Engineer: The target is a Rap1a immunity protein domain-containing protein from Erythrobacteraceae. Its site is largely helical, with hydrophobic side chains bordered by charged ones, and the binder is an antibody Fv.

Target sequence: MRAATLTIAAALAFAAPLHAQQGEDYTPAFSAEDDLDCAIFIGAIMAEMEAEMTPDNQIGLTSALTYFVGRYEAQRGTDLMQAFTDRYPVYLQRNPAEIEQTCSVRMRSFAARLQVSGSALTRLQPPRPAQQGDTAPQE

Starting Fv: VH: QITLKESGPTLVKPTQTLTLTCTFSGFSLTSIVVGVSWIRQPPGKALEWLALIYGNDNKINNPSLKSRLTVTKDTSKNQVVLTMTNMDPVDTATYYCARIQIMIGLLYWGQGTLVTVSS VL: DIQMTQSPSSLSTSVGDRVTITCRASQGKNGQYAWYQQKPGKAPKLLIYEATWRQSGVASRFSGSGSGTDFTFTISSLQPEDVATYFCQQFNANGTTFGQGTKLEIK

This is the structural model for those sequences.
Amino acid sequence: MRAATLTIAAALAFAAPLHAQQGEDYTPAFSAEDDLDCAIFIGAIMAEMEAEMTPDNQIGLTSALTYFVGRYEAQRGTDLMQAFTDRYPVYLQRNPAEIEQTCSVRMRSFAARLQVSGSALTRLQPPRPAQQGDTAPQE
Amino acid sequence: QITLKESGPTLVKPTQTLTLTCTFSGFSLTSIVVGVSWIRQPPGKALEWLALIYGNDNKINNPSLKSRLTVTKDTSKNQVVLTMTNMDPVDTATYYCARIQIMIGLLYWGQGTLVTVSS
Amino acid sequence: DIQMTQSPSSLSTSVGDRVTITCRASQGKNGQYAWYQQKPGKAPKLLIYEATWRQSGVASRFSGSGSGTDFTFTISSLQPEDVATYFCQQFNANGTTFGQGTKLEIK
Repeated sequence: MRAATLTIAAALAFAAPLHAQQGEDYTPAFSAEDDLDCAIFIGAIMAEMEAEMTPDNQIGLTSALTYFVGRYEAQRGTDLMQAFTDRYPVYLQRNPAEIEQTCSVRMRSFAARLQVSGSALTRLQPPRPAQQGDTAPQE
Repeated sequence: QITLKESGPTLVKPTQTLTLTCTFSGFSLTSIVVGVSWIRQPPGKALEWLALIYGNDNKINNPSLKSRLTVTKDTSKNQVVLTMTNMDPVDTATYYCARIQIMIGLLYWGQGTLVTVSS
Repeated sequence: DIQMTQSPSSLSTSVGDRVTITCRASQGKNGQYAWYQQKPGKAPKLLIYEATWRQSGVASRFSGSGSGTDFTFTISSLQPEDVATYFCQQFNANGTTFGQGTKLEIK
């Protein structure tokens, strides 16, 4: 009993530093300013896509945009206009391929985690009874 | 309406330098998320990326050809210029320029120009 | 230097069949992936970007999936107009690389 409890606690203590060091996670290597750059990047992409946007892509890009803004504000506060204004000149000088690689990986990871979570939650819902009026979501 | 068109010589001798111009309309090459790419395709073979240049003048060349390639832009003329040195018969290909939009890829392509390298 | 291995290099199958083409990057699991259709004498046409997103105006029978370095392109029910060569492309911080292509034909 005591040995099993101590083993679990010791494993967690050792695992935390190794996990942070080895993670391909979207978190340990990125600053709030990296998050803000991704928000600017996604906004610029959406502006370029305008007529080429589909409803699904708009949902995906908007979700990613709000994700990066939320991450930024959690670290730096909510003066977003000032944040964008201060960061935009720096953003314009960055390597586009590096921004794309970084932000796209993080956006895809976030979108995949949302999709998996949504599917899991849908499977937990009780089956909906068929009703004649309740077929409206078909279009 | 976004369009791109390649222009330049269609016949080049071995060892000569190839210069191709991509002239585009319907956009300005000023955005960091938009660029122009050069791609070639030997007859009946795969696409090969050559170079990228973005609106903020960042450039990336294919490392297998890096010392042979120069890409530049003239924003006022809506042009991107590719220069490729020391041409060889194996460089015979259709050369395309295309607008790249970061995250999306190559949505708008020129019609391509066949460049033959022969004595 | 990233190499893209696309398979098969050619495929002959029947109208209505499901077509699957795969693309594997030697590294660069953080790259963005696209799929193109090319008909003879024409420039390539973008079908799928971000591995799974269908370009506007592309038929719903075309789809993409995968993650990391392994990606799949699918035509759910082959149509006669789908005869073409298909290319995958990875784009990353060091540039971009195309697969060698898959020539798709109808029996």

How should I read the results?

Analyst: Every structure and binding effect here comes from computation, not measurement. HC and LC mark the antibody's heavy and light chains, each numbered sequentially rather than by an antibody scheme.

Engineer: With the starting Fv as the current lead, what does HC methionine 103 to phenylalanine do?

Analyst: This CDR-H3 methionine rests against target Ile45, Leu61 and Met107, and its backbone hydrogen-bonds to Glu100. The variant ranks about level and is not kept. The ring meets target Ile45, Met49 and Leu61 without the backbone bond, so gains and losses may cancel.

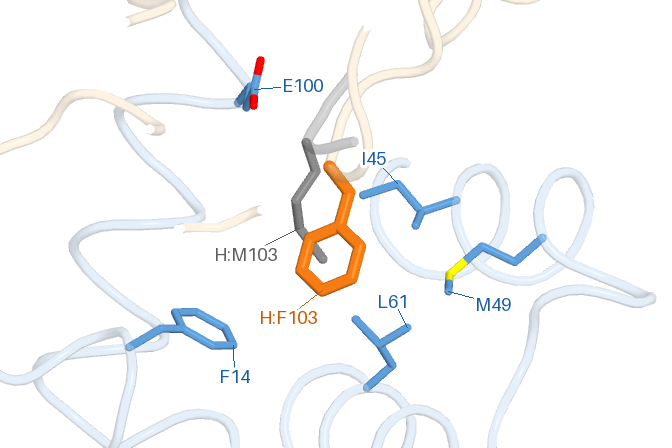
HC methionine 103 to phenylalanine near target Ile45, Met49 and Leu61, with the old side chain in gray overlaid on the new pose, the new one in orange and target residues in blue. Each close-up shows one of several predicted models, with close polar atoms joined by dashes; only those that persist from model to model count as bonds in the text.

Engineer: And LC alanine 93 to phenylalanine?

Analyst: The alanine, in CDR-L3, touches target Glu98 and makes a backbone hydrogen bond to Gln101. The replacement is expected to reduce affinity. No reliable pose emerges, so crowding by the larger ring is only a guess.

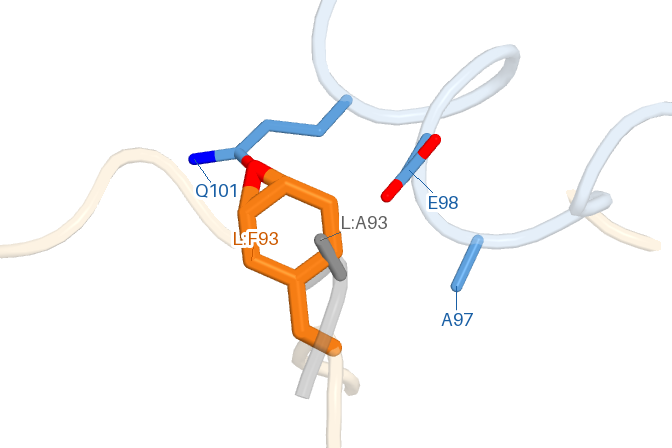
LC alanine 93 to phenylalanine beside target Ala97, Glu98 and Gln101.

Engineer: What about HC asparagine 56 to leucine with LC glutamate 50 to isoleucine?

Analyst: The CDR-H2 asparagine hydrogen-bonds to the target backbone at Leu92 and Arg94 and touches Pro96. The CDR-L2 glutamate bonds to target Ser104 and forms a salt bridge with Arg108. This variant ranks far lower. Its placement is uncertain, but neither hydrocarbon side chain can make those polar bonds, so either loss could contribute.

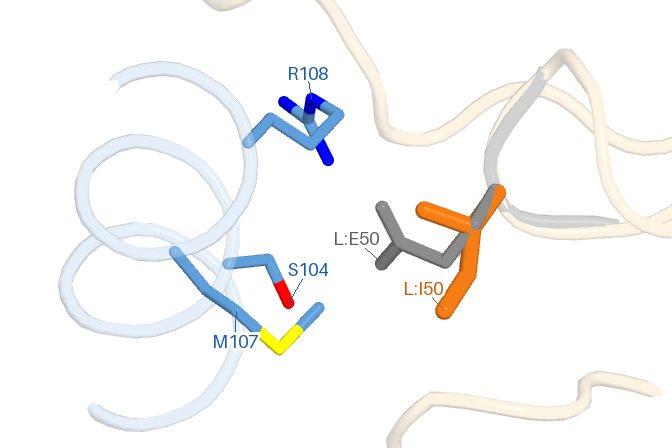
LC glutamate 50 to isoleucine, overlaid on the earlier pose, with target Ser104, Met107 and Arg108.

Engineer: How do HC isoleucine 32 to leucine and HC isoleucine 104 to leucine fare?

Analyst: The first, in CDR-H1, lies against target Tyr91, Leu92 and Pro96, and the second, in CDR-H3, against Met49. Predicted affinity is essentially unchanged, and the current lead stays. HC Leu32 keeps the same partners, while HC Leu104 only grazes target Met49 and Glu52. Similar size and chemistry probably explain the tolerance.

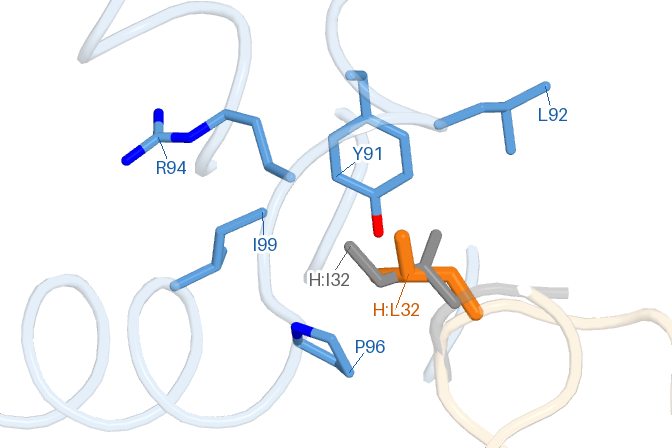
HC isoleucine 32 to leucine among target Tyr91, Leu92 and Pro96.

Engineer: And HC isoleucine 32 to valine with LC tryptophan 53 to glutamine?

Analyst: The isoleucine covers that same patch, and the CDR-L2 tryptophan leans on target Asn57 and Leu61. The pair underperforms in silico. There is no dependable structure to explain why, though both replacements remove hydrophobic surface.

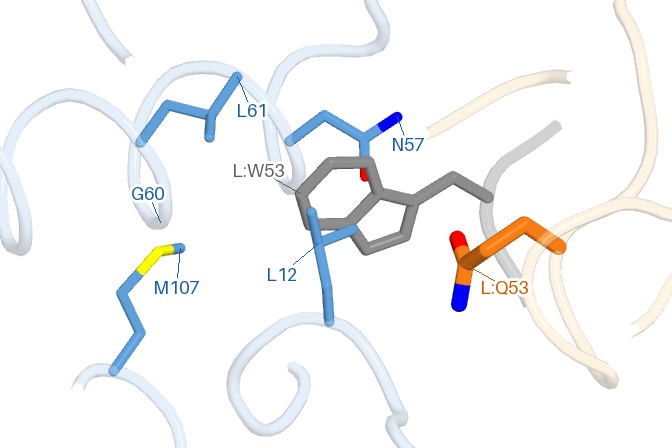
LC tryptophan 53 to glutamine near target Asn57, Gly60 and Leu61.

Engineer: What happens with HC isoleucine 102 to arginine?

Analyst: This CDR-H3 isoleucine contacts target Phe41, Ile45, Pro96 and Glu100. The replacement is expected to enhance affinity, and the variant becomes the current lead. Arginine lies along target Phe41, Pro96 and Ala97 and forms a salt bridge with Glu100. Pairing that charge plausibly outweighs the loss of HC Asn56's bonds to the target backbone.

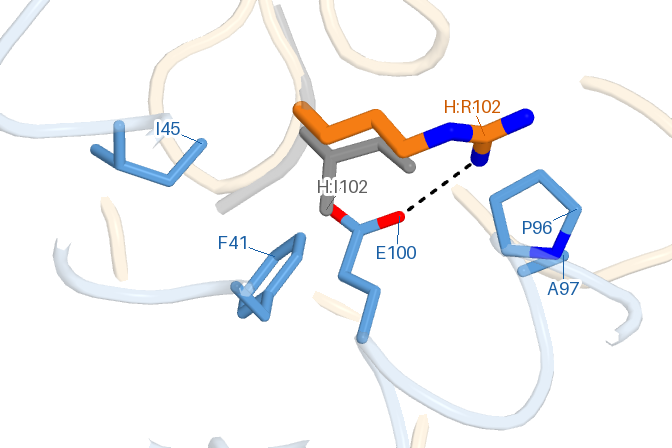
HC isoleucine 102 to arginine with target Phe41, Pro96, Ala97 and Glu100.

Engineer: What about HC methionine 103 to phenylalanine together with LC phenylalanine 91 to arginine?

Analyst: The methionine now touches target Phe41, Ile45, Leu61 and Met107, while the CDR-L3 phenylalanine just brushes Gln101. The variant ranks higher, and both replacements carry forward. HC Phe103 contacts target Ile45, Leu61 and Met107 and retains the backbone bond to Glu100. That glutamate also gains a salt bridge from LC Arg91 and a hydrogen bond from LC Gln32. Since HC Phe103 alone is neutral in the starting Fv, the charge pair is a tempting explanation, but it is not isolated.

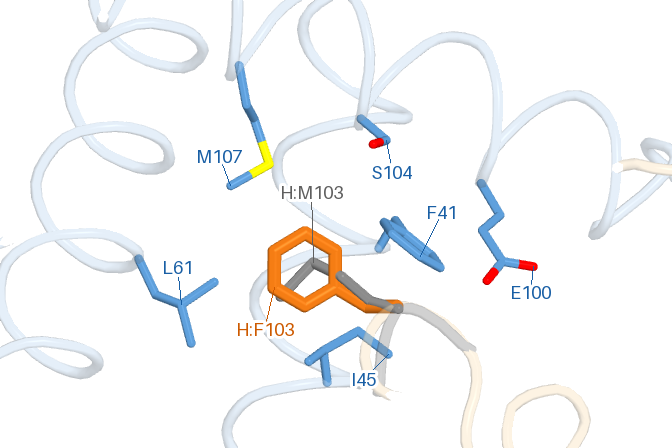
HC methionine 103 to phenylalanine among target Ile45, Leu61, Glu100 and Met107.

Engineer: And LC tyrosine 49 to arginine?

Analyst: This framework tyrosine hydrogen-bonds to target Asn57. Replacing it is expected to reduce affinity sharply. Arginine still bonds to that asparagine, although LC Glu50 loses its bond to target Ser104 and LC Gln32 gains one. The contacts do not explain so large a drop.

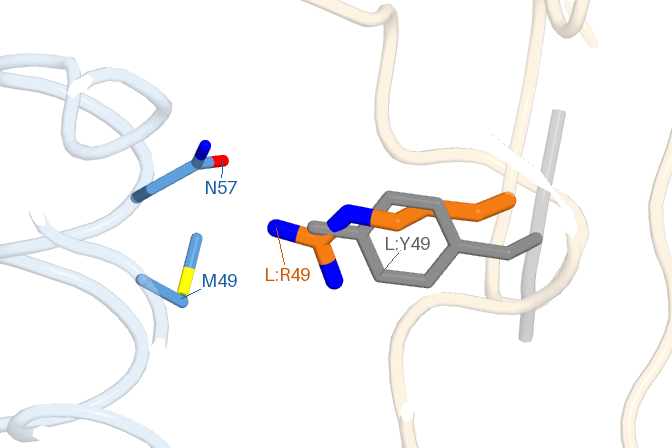
LC tyrosine 49 to arginine beside target Met49 and Asn57.

Engineer: How about LC tyrosine 49 to histidine with LC serine 56 to aspartate?

Analyst: The tyrosine has its bond to target Asn57, and the CDR-L2 serine touches Glu52. The variant underperforms heavily in silico. Histidine scarcely reaches target Asn57, and aspartate sits against Thr54. Losing the tyrosine ring may matter in both variants, and an acid near target Glu52 could add repulsion.

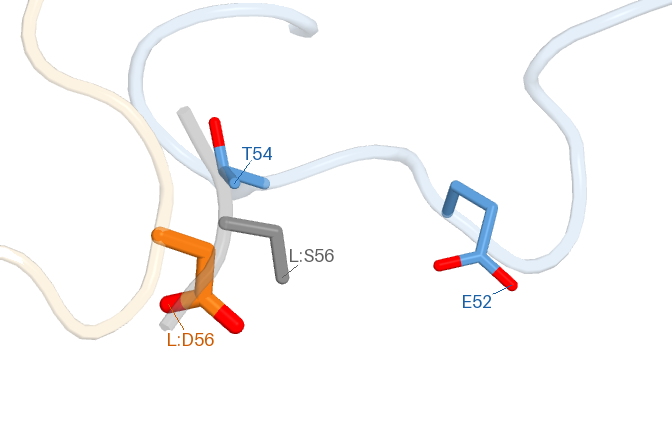
LC serine 56 to aspartate near target Glu52 and Thr54.

Engineer: What follows from HC arginine 102 to proline and HC tyrosine 108 to valine?

Analyst: The arginine pairs with target Glu100 and touches Phe41, Pro96 and Ala97. The tyrosine, also in CDR-H3, hydrogen-bonds to target Glu52. This variant outperforms in silico and becomes the current lead. The pose shifts, setting proline against target Phe41, Ile45 and Met49, while valine makes no lasting contact. HC Ile2 reaches target Glu52, and target Glu48 trades its salt bridge with HC Arg99 for a hydrogen bond with HC Ser31. Proline may shape the loop to the hydrophobic patch while LC Arg91 still pairs with target Glu100, but neither replacement can be credited alone.

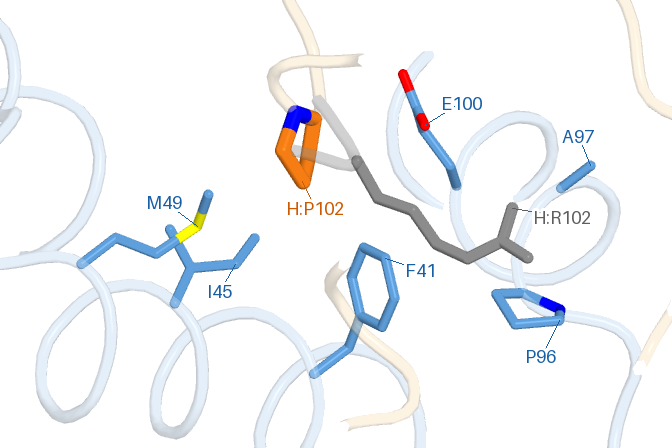
HC arginine 102 to proline with target Phe41, Ile45, Met49 and Glu100.

Engineer: And HC proline 102 to isoleucine with LC asparagine 30 to tyrosine?

Analyst: The proline occupies that hydrophobic patch. The CDR-L1 asparagine hydrogen-bonds to target Thr27 and the Asp25 backbone, bonds through its own backbone to Gln101, and touches Val105. The combination ranks lower. The pose moves, with isoleucine on target Phe41 and Glu100 and tyrosine on Glu24, Gln101 and Val105. The lost hydrogen bonds, the altered seating or both could be responsible.

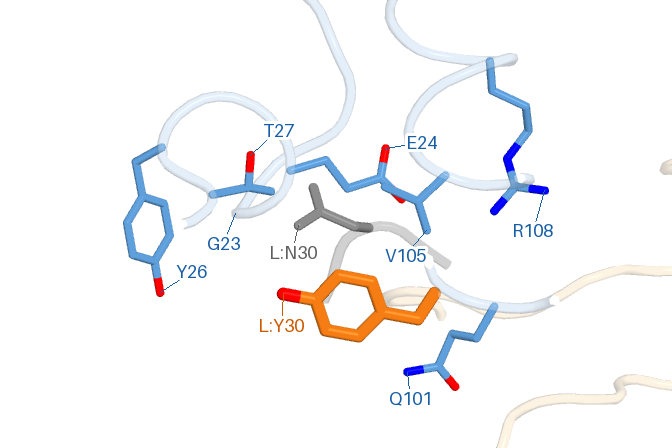
LC asparagine 30 to tyrosine near target Glu24, Thr27, Gln101 and Val105.

Engineer: What of HC asparagine 58 to tryptophan with LC lysine 29 to asparagine?

Analyst: The CDR-H2 asparagine bonds to the target backbone at Gln93 and Arg94 and touches Asn95 and Pro96. The CDR-L1 lysine only skims target Glu24. The ranking hardly moves, so neither is kept. Tryptophan spreads over target Arg94, Asn95 and Pro96, perhaps making up in packing for the missing bonds.

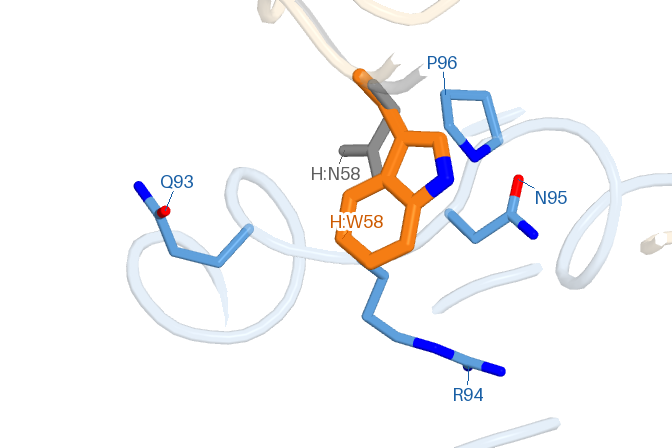
HC asparagine 58 to tryptophan along target Gln93, Arg94, Asn95 and Pro96.

Engineer: And LC lysine 29 to asparagine alone?

Analyst: The lysine has just that glancing contact with target Glu24. Expected affinity is about the same, and the current lead stands. Asparagine finds no steady partner, suggesting that this position contributes little.

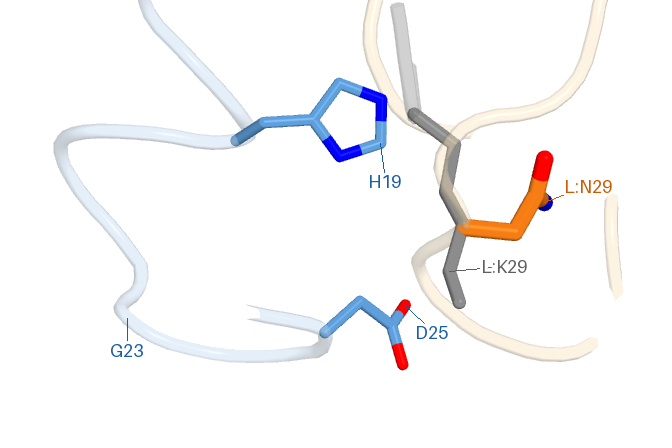
LC lysine 29 to asparagine with target His19, Gly23 and Asp25.

Engineer: How about HC asparagine 58 to aspartate with HC phenylalanine 103 to methionine?

Analyst: The asparagine holds the target backbone at Gln93 and Arg94. The ring now nestles among target Phe41, Ile42, Ile45, Glu100, Cys103, Ser104 and Met107. Together the replacements are expected to reduce affinity greatly. Aspartate, whose charged side chain cannot donate hydrogen bonds, touches only target Pro96, and methionine loses target Ile42, Cys103 and Ser104. Either loss may contribute.

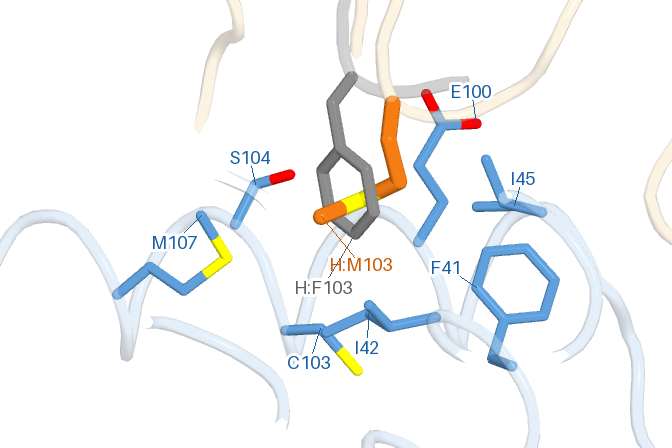
HC phenylalanine 103 to methionine among target Phe41, Ile42, Ile45 and Met107.

Engineer: And HC phenylalanine 103 to methionine with LC asparagine 92 to serine?

Analyst: The ring fills that same pocket, while the CDR-L3 asparagine lightly brushes target Ala97 and Gln101. This variant ranks far lower. Methionine loses target Ile42 and Cys103, and serine barely reaches Gln101. Both variants restoring methionine also lose the HC Ile2 and HC Ser31 contacts. That suggests the ring supports this particular pose, although its removal is never isolated.

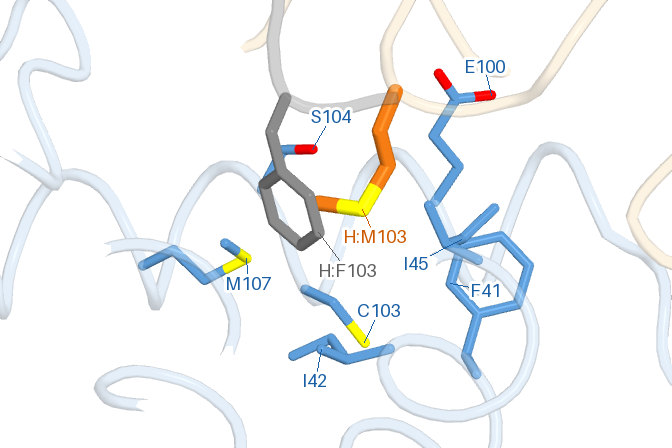
HC phenylalanine 103 to methionine with target Ile42, Cys103, Ser104 and Met107.

Engineer: Which design comes out best overall?

Analyst: The one carrying HC Pro102, HC Phe103, HC Val108 and LC Arg91. It ranks far higher than the start, and its interface is confidently predicted.

Its sequence: VH: QITLKESGPTLVKPTQTLTLTCTFSGFSLTSIVVGVSWIRQPPGKALEWLALIYGNDNKINNPSLKSRLTVTKDTSKNQVVLTMTNMDPVDTATYYCARIQPFIGLLVWGQGTLVTVSS VL: DIQMTQSPSSLSTSVGDRVTITCRASQGKNGQYAWYQQKPGKAPKLLIYEATWRQSGVASRFSGSGSGTDFTFTISSLQPEDVATYFCQQRNANGTTFGQGTKLEIK

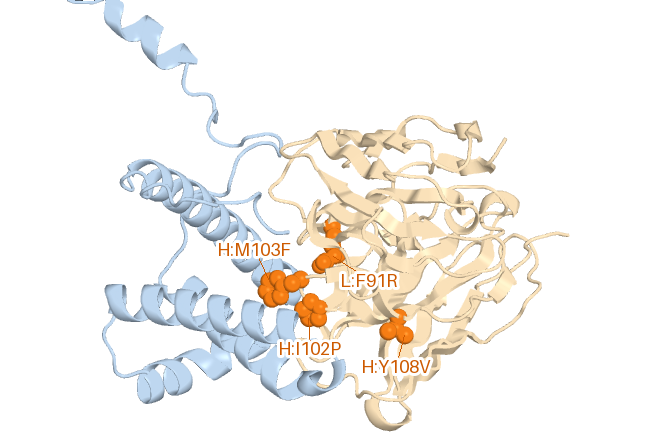
The whole final complex, target in pale blue and binder in pale orange, with side chains that differ from the start as orange spheres.

Engineer: So what does this target want from a binder?

Analyst: The predictions favor a hydrophobic CDR-H3 tip over target Phe41 and Ile45, with compact HC Pro102 beside aromatic HC Phe103, whose value seems to depend on the pose. They also favor a positive partner for target Glu100, supplied here by LC Arg91. Around that core, LC Glu50 pairs with target Arg108, HC Arg99 pairs with target Glu52, and an aliphatic side chain such as HC Ile32 covers target Tyr91, Leu92 and Pro96. The amides of HC Asn56, HC Asn58 and LC Asn30 bond to target loops, though tryptophan appears tolerated at HC 58.

The predictions argue against a bulky ring at LC 93 and against replacing LC Tyr49. Less directly, from paired replacements, they disfavor stripping the surrounding polar bonds without compensation, putting an acid near target Glu52, or giving up the HC Phe103 ring in the final pose.